A glutamate on one of the target's helices sat where the antibody's heavy and light chains met, with a lysine, a tyrosine, a serine and a leucine gathered around it. The target was a probable nicotinate-nucleotide adenylyltransferase, and the binder was an antibody Fv.

The target sequence was: MTKRIGIFGGTFDPPHLMHLLIAEEALEACELDQVWFLPSYQPPHVQGKKAHTSAEQRAKMVQLAIESNDRFAVNFAEIERKGKSYTVDTFRELKEMYPDDHFYFILGADMVDDLPTWHQIEELCKLTSFIAFKRPGYPESHPDIADVRYIDMPKVDLSSSFLRERLKLGRSCRYFLSDAVINYIKERRLYED

The starting design was: VH: QVQLQQSGPELVKPGASVKISCKASGYTFTQSIINWVKQRPGQGLEWIGRILPENGVTNYSEKFKGKATLTADKSSSTAYMHLSSLTSVDSAVYFCARLNVLLSISSALEYWGQGTSVTVSS VL: DILLTQSPAILSVSPGERVSLSCRASQSISNFLHWYQQRTNGSPRPLIKYATQLLSGIPSRFSGSGSGTDFTLNINSVESEDIADYFCQQTYIAPSTFGAGTKLELK

In silico complex, binder last:
Amino acid sequence: MTKRIGIFGGTFDPPHLMHLLIAEEALEACELDQVWFLPSYQPPHVQGKKAHTSAEQRAKMVQLAIESNDRFAVNFAEIERKGKSYTVDTFRELKEMYPDDHFYFILGADMVDDLPTWHQIEELCKLTSFIAFKRPGYPESHPDIADVRYIDMPKVDLSSSFLRERLKLGRSCRYFLSDAVINYIKERRLYED
Amino acid sequence: QVQLQQSGPELVKPGASVKISCKASGYTFTQSIINWVKQRPGQGLEWIGRILPENGVTNYSEKFKGKATLTADKSSSTAYMHLSSLTSVDSAVYFCARLNVLLSISSALEYWGQGTSVTVSS
Amino acid sequence: DILLTQSPAILSVSPGERVSLSCRASQSISNFLHWYQQRTNGSPRPLIKYATQLLSGIPSRFSGSGSGTDFTLNINSVESEDIADYFCQQTYIAPSTFGAGTKLELK
């Protein structure tokens, strides 16, 4: 049976409610069978930015965040490869493993304008379709090289940066983060500066 | 701990077929990609192909299409390689090796079976 | 298919020497290059993955370098247990391929 699989890349530092809502909305709006979270080894396309936690810790938090949903999974390929690794490499592998399945790369509307600059973007477009989730302040872009389907999202300005500051101040993150993720953060003393 | 136990040596006549087994233990079999590698005496290694036991999808080196057939039995946690129409060039040691599907298929083969010797003689 | 050329084919060394084994790819394979050791009558044992990443349990005298087309495995002080065949493998483009190997032997 051919499956329709969303691939949701990100830093997930930490993974939060909007990440889960994006994945769930992609499942329903685009009729996907599963969404696979793909934590990055290093934050892509952000000069001077670095993750506040290790890639392994971020992957563990994603596992905890999604554990109750059997249509979500984590893929560790980018974390395992470390160093220089491109999205096209991941999709080349995925199509080799799952030649009959259809892949949908999920990204924020803020990243769509940059697609033409991605490494081997022409090949990547042959391996996957694109789903963009709308973000406040970012108009829909339709670069010639890629066919991008947009999905609507509730207009909630929730970011990992907001939550990291909240955690630093010792404020409650209940309902922004899963209880399992909150417990992990406390156990490992993450985001305390 | 991860272990791959292969079936014993085979001595066969030209034109025969053999089926080599690779029994896995110490991990969830369906979270594996099983690779098969050929090594002729005094020579290097040749990748034959791989199978994903979860869905049965195989990938073969073109050289081994029609020669090798890979299968997996989830209930016994065993992968198999069937070699057909054997000739002297098929005399070799055959290894199975495992990757974790949650990692990259491009990773190194970390866990190897002990190898199965196949000798084709007239 | 991507051809991997290993050199030298045979390398004779004394214990304690530093050695370098070369693997050259016929086209760029980024860092998708892995190194294996195989002792006589043994199974291959991975040493280095992705050109530079030392696997768990492998002695620190082993290291790897390179990217693109030129790769090197180094042993900074050879021990008698290091006498083996060494193979490189590329996993960048199917089918995966191996080099012909370098035999490391004692003088």

All structures and binding effects here were computed, not measured, and may be mistaken. H: and L: mark the antibody's heavy and light chains, target residues have no prefix, and numbering runs sequentially along each chain.

We begin with a variant that swapped S to L at position H:106 and Y to R at position L:50. The serine had hydrogen-bonded to E93, while the tyrosine had hydrogen-bonded to our glutamate, E80, and rested against it and R81. The pair was predicted to bind far more weakly. No reliable pose emerged, so neither swap could be singled out, though an arginine beside R81 might have been repelled.

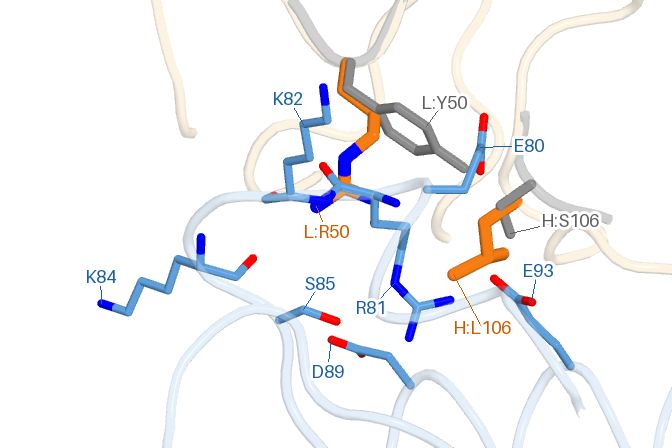
Y to R at position L:50 and S to L at position H:106 are overlaid on the earlier pose near E80, R81 and E93, with old side chains gray, new ones orange and target residues blue. Each close-up shows one of several predicted models, with close polar atoms joined by dashes; the text goes by what most predictions agree on, which may be fewer bonds.

Next came F to Y at position L:32, where the phenylalanine had leaned on R81 and D89. The calculation favored it, and it became the best design so far. The tyrosine lost D89 but stayed against R81 and hydrogen-bonded to it, suggesting that a hydroxyl suited this charged neighbor. Elsewhere, H:L52 gained contact with M97.

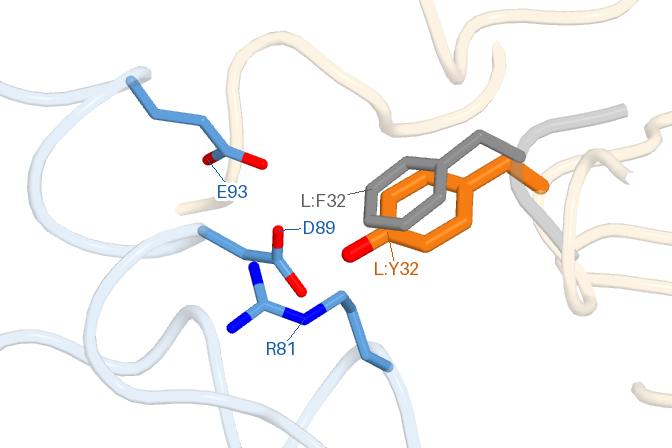
F to Y at position L:32 is shown with R81, D89 and E93.

On that design, R to Q at position H:50 replaced an arginine that had formed a salt bridge with E96. The modelled interaction got much weaker. The antibody could no longer be placed with confidence, probably because neutral glutamine could not supply the charge pairing.

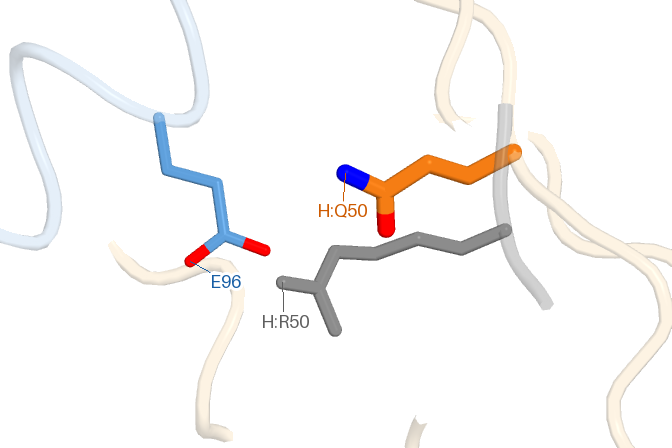
R to Q at position H:50 appears beside E96.

Another variant combined N to K at position H:59 with S to H at position H:104. The asparagine had only grazed E96, whereas the serine had nestled against A77 and hydrogen-bonded to E93. This was strongly disfavored by the calculation. Without a dependable pose, we can only suspect that histidine was too bulky for the serine's place.

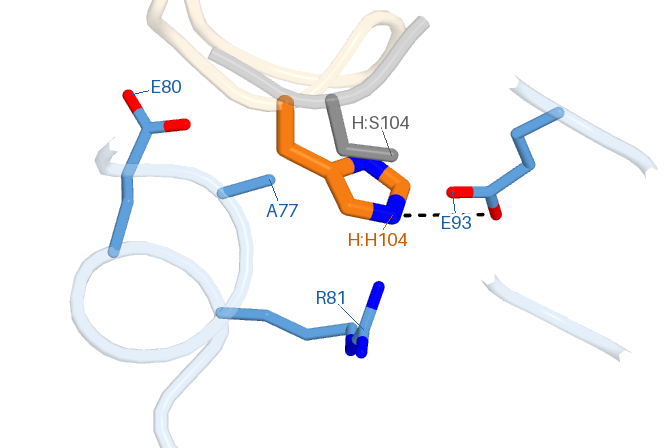
S to H at position H:104 is drawn among A77, E80, R81 and E93.

Within the third heavy-chain loop, L to F at position H:103 was paired with S to R at position H:106. The leucine had touched E80, and the serine had hydrogen-bonded to E93. The variant was predicted to bind more tightly, and both swaps were kept. The phenylalanine reached F76 as well as E80, the arginine lay against E93, and H:L102 gained a backbone hydrogen bond with A77. Either aromatic packing or positive charge near an acidic patch could have helped.

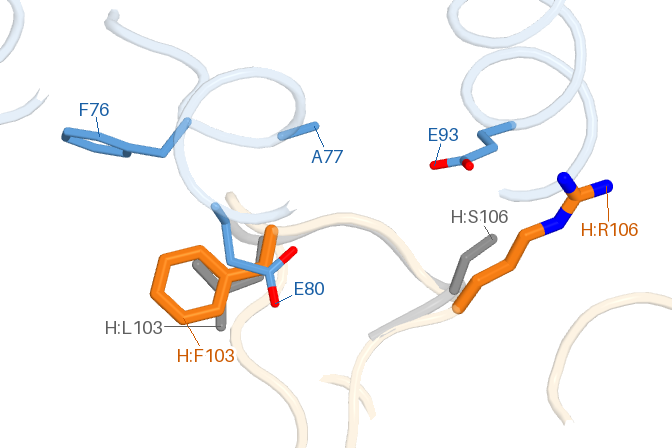
L to F at position H:103 and S to R at position H:106 are shown with F76, A77, E80 and E93.

The following variant made the reversals F to L at position H:103 and R to S at position H:106, plus L to F at position H:102 and A to L at position L:94. H:F103 had touched F76 and E80, and H:R106 had touched E93. H:L102 had rested on F76 and bonded to the backbones of F76 and A77, while L:A94 had no steady partner.

The modelled interaction got weaker. H:102 retained only its backbone bond with F76, H:103 lost F76, and H:S106 and L:L94 merely brushed E93 and E96, respectively. Undoing the earlier pair plausibly cost more than was gained by H:I33 meeting M97 and H:S104 meeting A77.

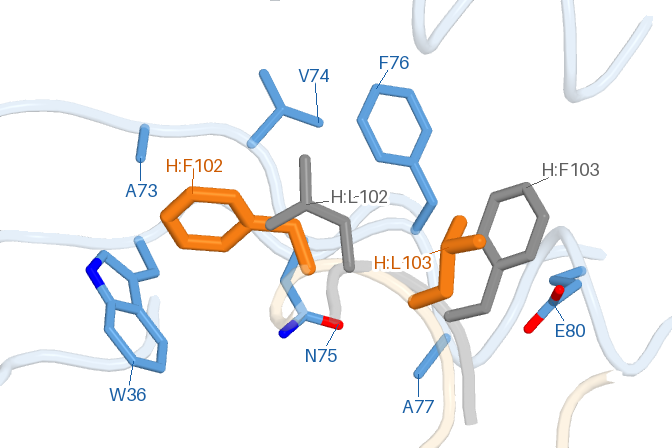
L to F at position H:102 and F to L at position H:103 appear near W36, F76, A77 and E80.

What about L to F at position H:102 alone, replacing that same leucine against F76? Predicted binding was about the same, and the swap was not kept. The backbone bonds with F76 and A77 survived, packing against F76 disappeared, and H:I33 picked up M97. In this setting, the backbone seemed to matter more than the side chain.

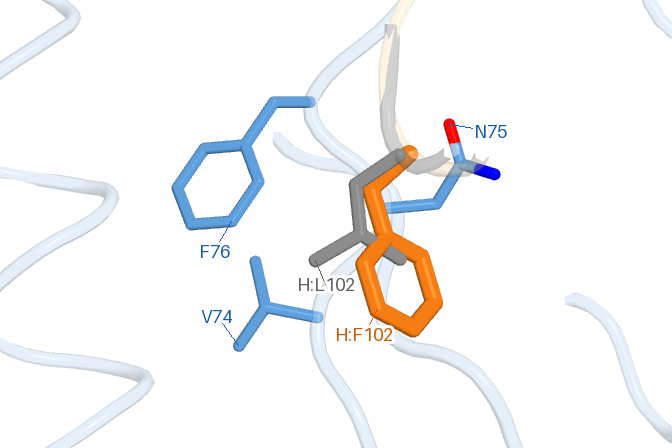
L to F at position H:102 is shown alongside V74, N75 and F76.

Then came L to W at position H:52 with S to R at position H:107. The leucine had covered M97 and Y98, and the serine had hydrogen-bonded to E80. The calculation heavily disfavored the combination. It gave no trustworthy pose, and since both replacements were larger, either might have crowded the interface.

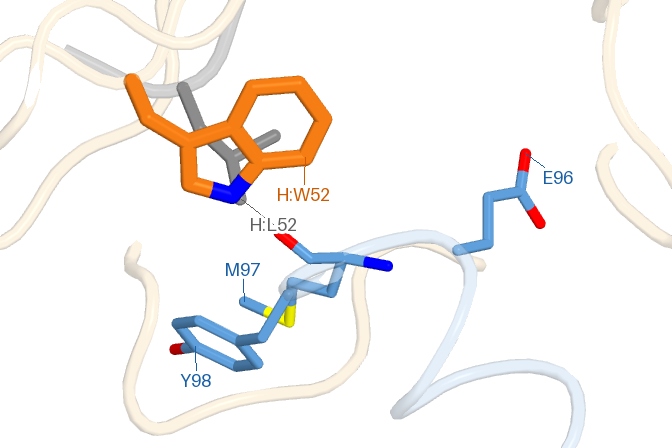
L to W at position H:52 is drawn with E96, M97 and Y98.

Nearby, E to M at position H:54 changed a glutamate that had just skimmed Y98. The modelled interaction was essentially unchanged, so the glutamate stayed. Methionine found no lasting contact, presumably leaving its hydrophobic side chain little to contribute.

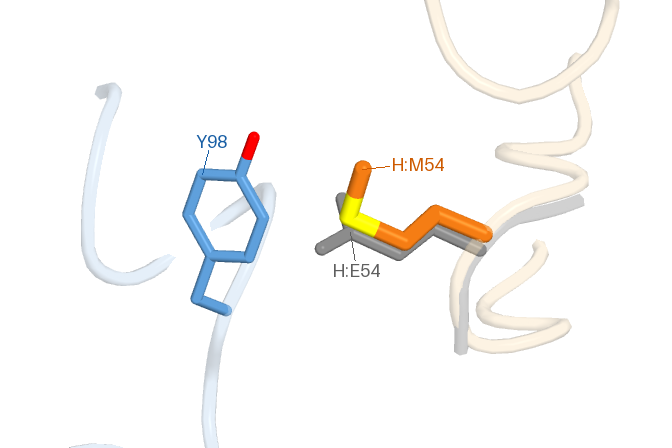
E to M at position H:54 appears with Y98.

On the light chain, Y to F at position L:50 removed the hydroxyl from a tyrosine that had hydrogen-bonded to E80 and lain against E80 and R81. This variant was predicted to bind more tightly and was carried forward. The ring kept its packing without the hydrogen bond. Meanwhile H:R106 formed a salt bridge with E96, H:S104 met A77, and L:N31 bonded to the backbone of R81, although H:L102 lost its bond with A77. The ring apparently mattered more than its hydroxyl, whose removal may have let the interface resettle.

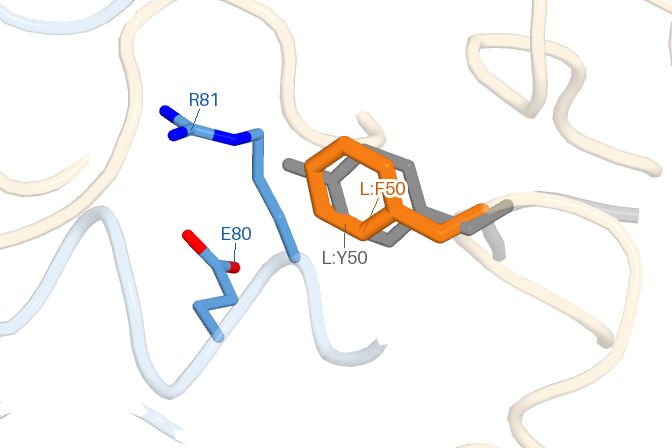
Y to F at position L:50 is shown against E80 and R81.

A broader variant swapped I to V at position H:33, L to V at position H:52, L to F at position H:102 and N to E at position L:31. H:I33 had touched M97, and H:L52 both M97 and Y98. H:L102 had held F76 through packing and a backbone bond, and L:N31 had bonded to the backbone of R81.

The set was favored by the calculation and became the best design so far. Both valines touched M97, while H:F102 kept the backbone bond and now lay against W36, A73 and V74. H:E54 gained a salt bridge with K3, and H:V101 reached M97 and Y98. L:E31 had no steady partner, and some contacts with R81 and E93 were lost. Perhaps the smaller valines let the heavy chain settle differently, giving the previously neutral phenylalanine swap a role, but no single swap could be credited.

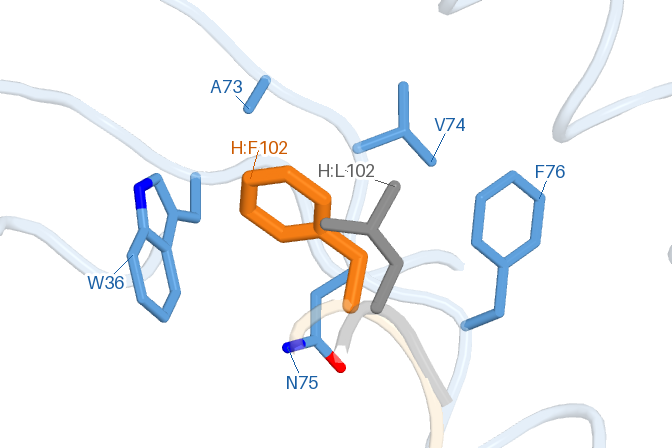
L to F at position H:102 is drawn with W36, A73, V74 and F76.

Charges came next, with S to K at position H:104 and F to D at position L:50. The serine had hydrogen-bonded to E93 and, through its backbone, to E80, where the phenylalanine had also rested. Binding was predicted to be far weaker. No convincing pose was found. Lysine may not have fitted, or aspartate may have been repelled by E80.

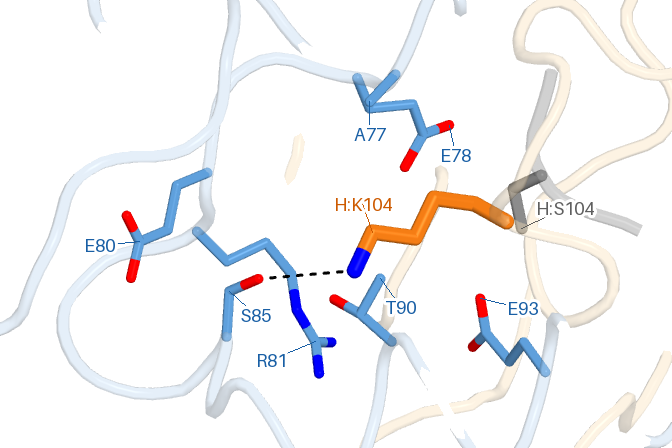
S to K at position H:104 appears among A77, E80, R81 and E93.

Another pairing was F to Y at position H:102 with E to D at position H:110. The phenylalanine had contacted W36, A73 and V74 and bonded to the backbone of F76, while the glutamate had no stable target contact. The modelled interaction got stronger, and both swaps were retained. Tyrosine kept W36, A73 and the backbone bond, and aspartate likewise had no steady partner. The contacts did not explain the gain.

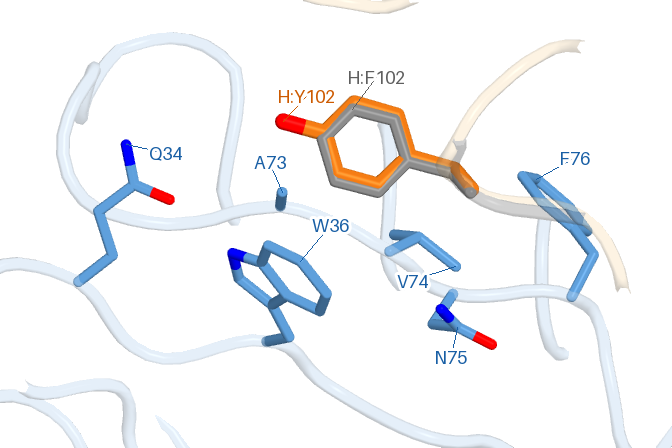
F to Y at position H:102 is shown near Q34, W36, A73 and F76.

A further variant combined N to Q at position H:59, Y to N at position H:102, S to E at position H:104 and F to I at position L:50. H:N59 had lacked a steady contact, but H:Y102 had engaged W36, A73 and F76, H:S104 had engaged A77, E80 and E93, and L:F50 had rested on E80. The calculation strongly disfavored this set and yielded no reliable pose. Losing the aromatic rings or placing an acid between target glutamates could each have contributed.

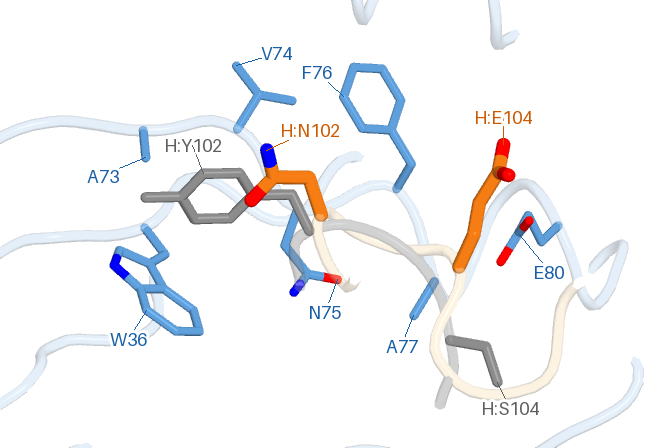
Y to N at position H:102 and S to E at position H:104 are overlaid on the earlier pose near W36, F76, A77 and E80.

The best design overall was therefore the one carrying H:V33, H:V52, H:Y102, H:F103, H:R106, H:D110, L:E31, L:Y32 and L:F50. It was predicted to bind far more tightly than the start, with a confidently modelled interface in which L:E31 now formed a salt bridge with K84.

Its sequence was: VH: QVQLQQSGPELVKPGASVKISCKASGYTFTQSVINWVKQRPGQGLEWIGRIVPENGVTNYSEKFKGKATLTADKSSSTAYMHLSSLTSVDSAVYFCARLNVYFSIRSALDYWGQGTSVTVSS VL: DILLTQSPAILSVSPGERVSLSCRASQSISEYLHWYQQRTNGSPRPLIKFATQLLSGIPSRFSGSGSGTDFTLNINSVESEDIADYFCQQTYIAPSTFGAGTKLELK

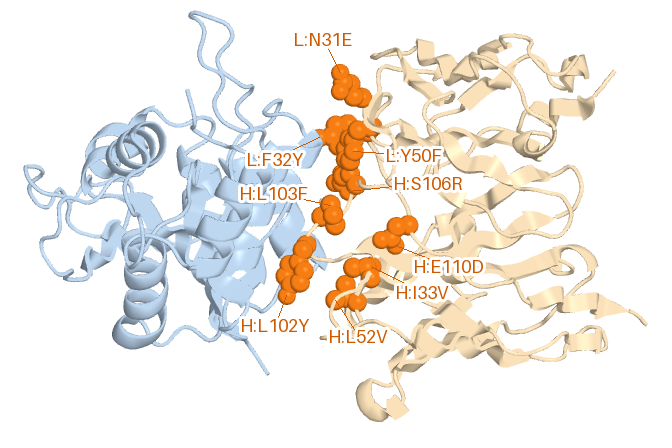
The whole complex shows the target in pale blue, the binder in pale orange and the side chains changed from the start as orange spheres.

So what did this target want? The predictions favored a third heavy-chain loop bonded to the backbone of F76, with aromatic rings at H:102, against W36 and A73, and at H:103, against F76 and E80. Around M97 they favored modest hydrophobic side chains at H:33 and H:52, alongside the unchanged H:I105. Those preferences came from combined swaps, whereas single swaps supported phenylalanine at L:50, tyrosine at L:32 and arginine at H:50, facing E96. The favored design also met E96 with H:R106, E80 with L:K49 and H:S107, and E93 with H:S104.

The clearest thing to avoid was losing the arginine at H:50. With less certainty about the individual swaps, the predictions also argued against bulk or charge in place of the serines at H:104 and H:107, tryptophan at H:52, and giving up the ring at L:50.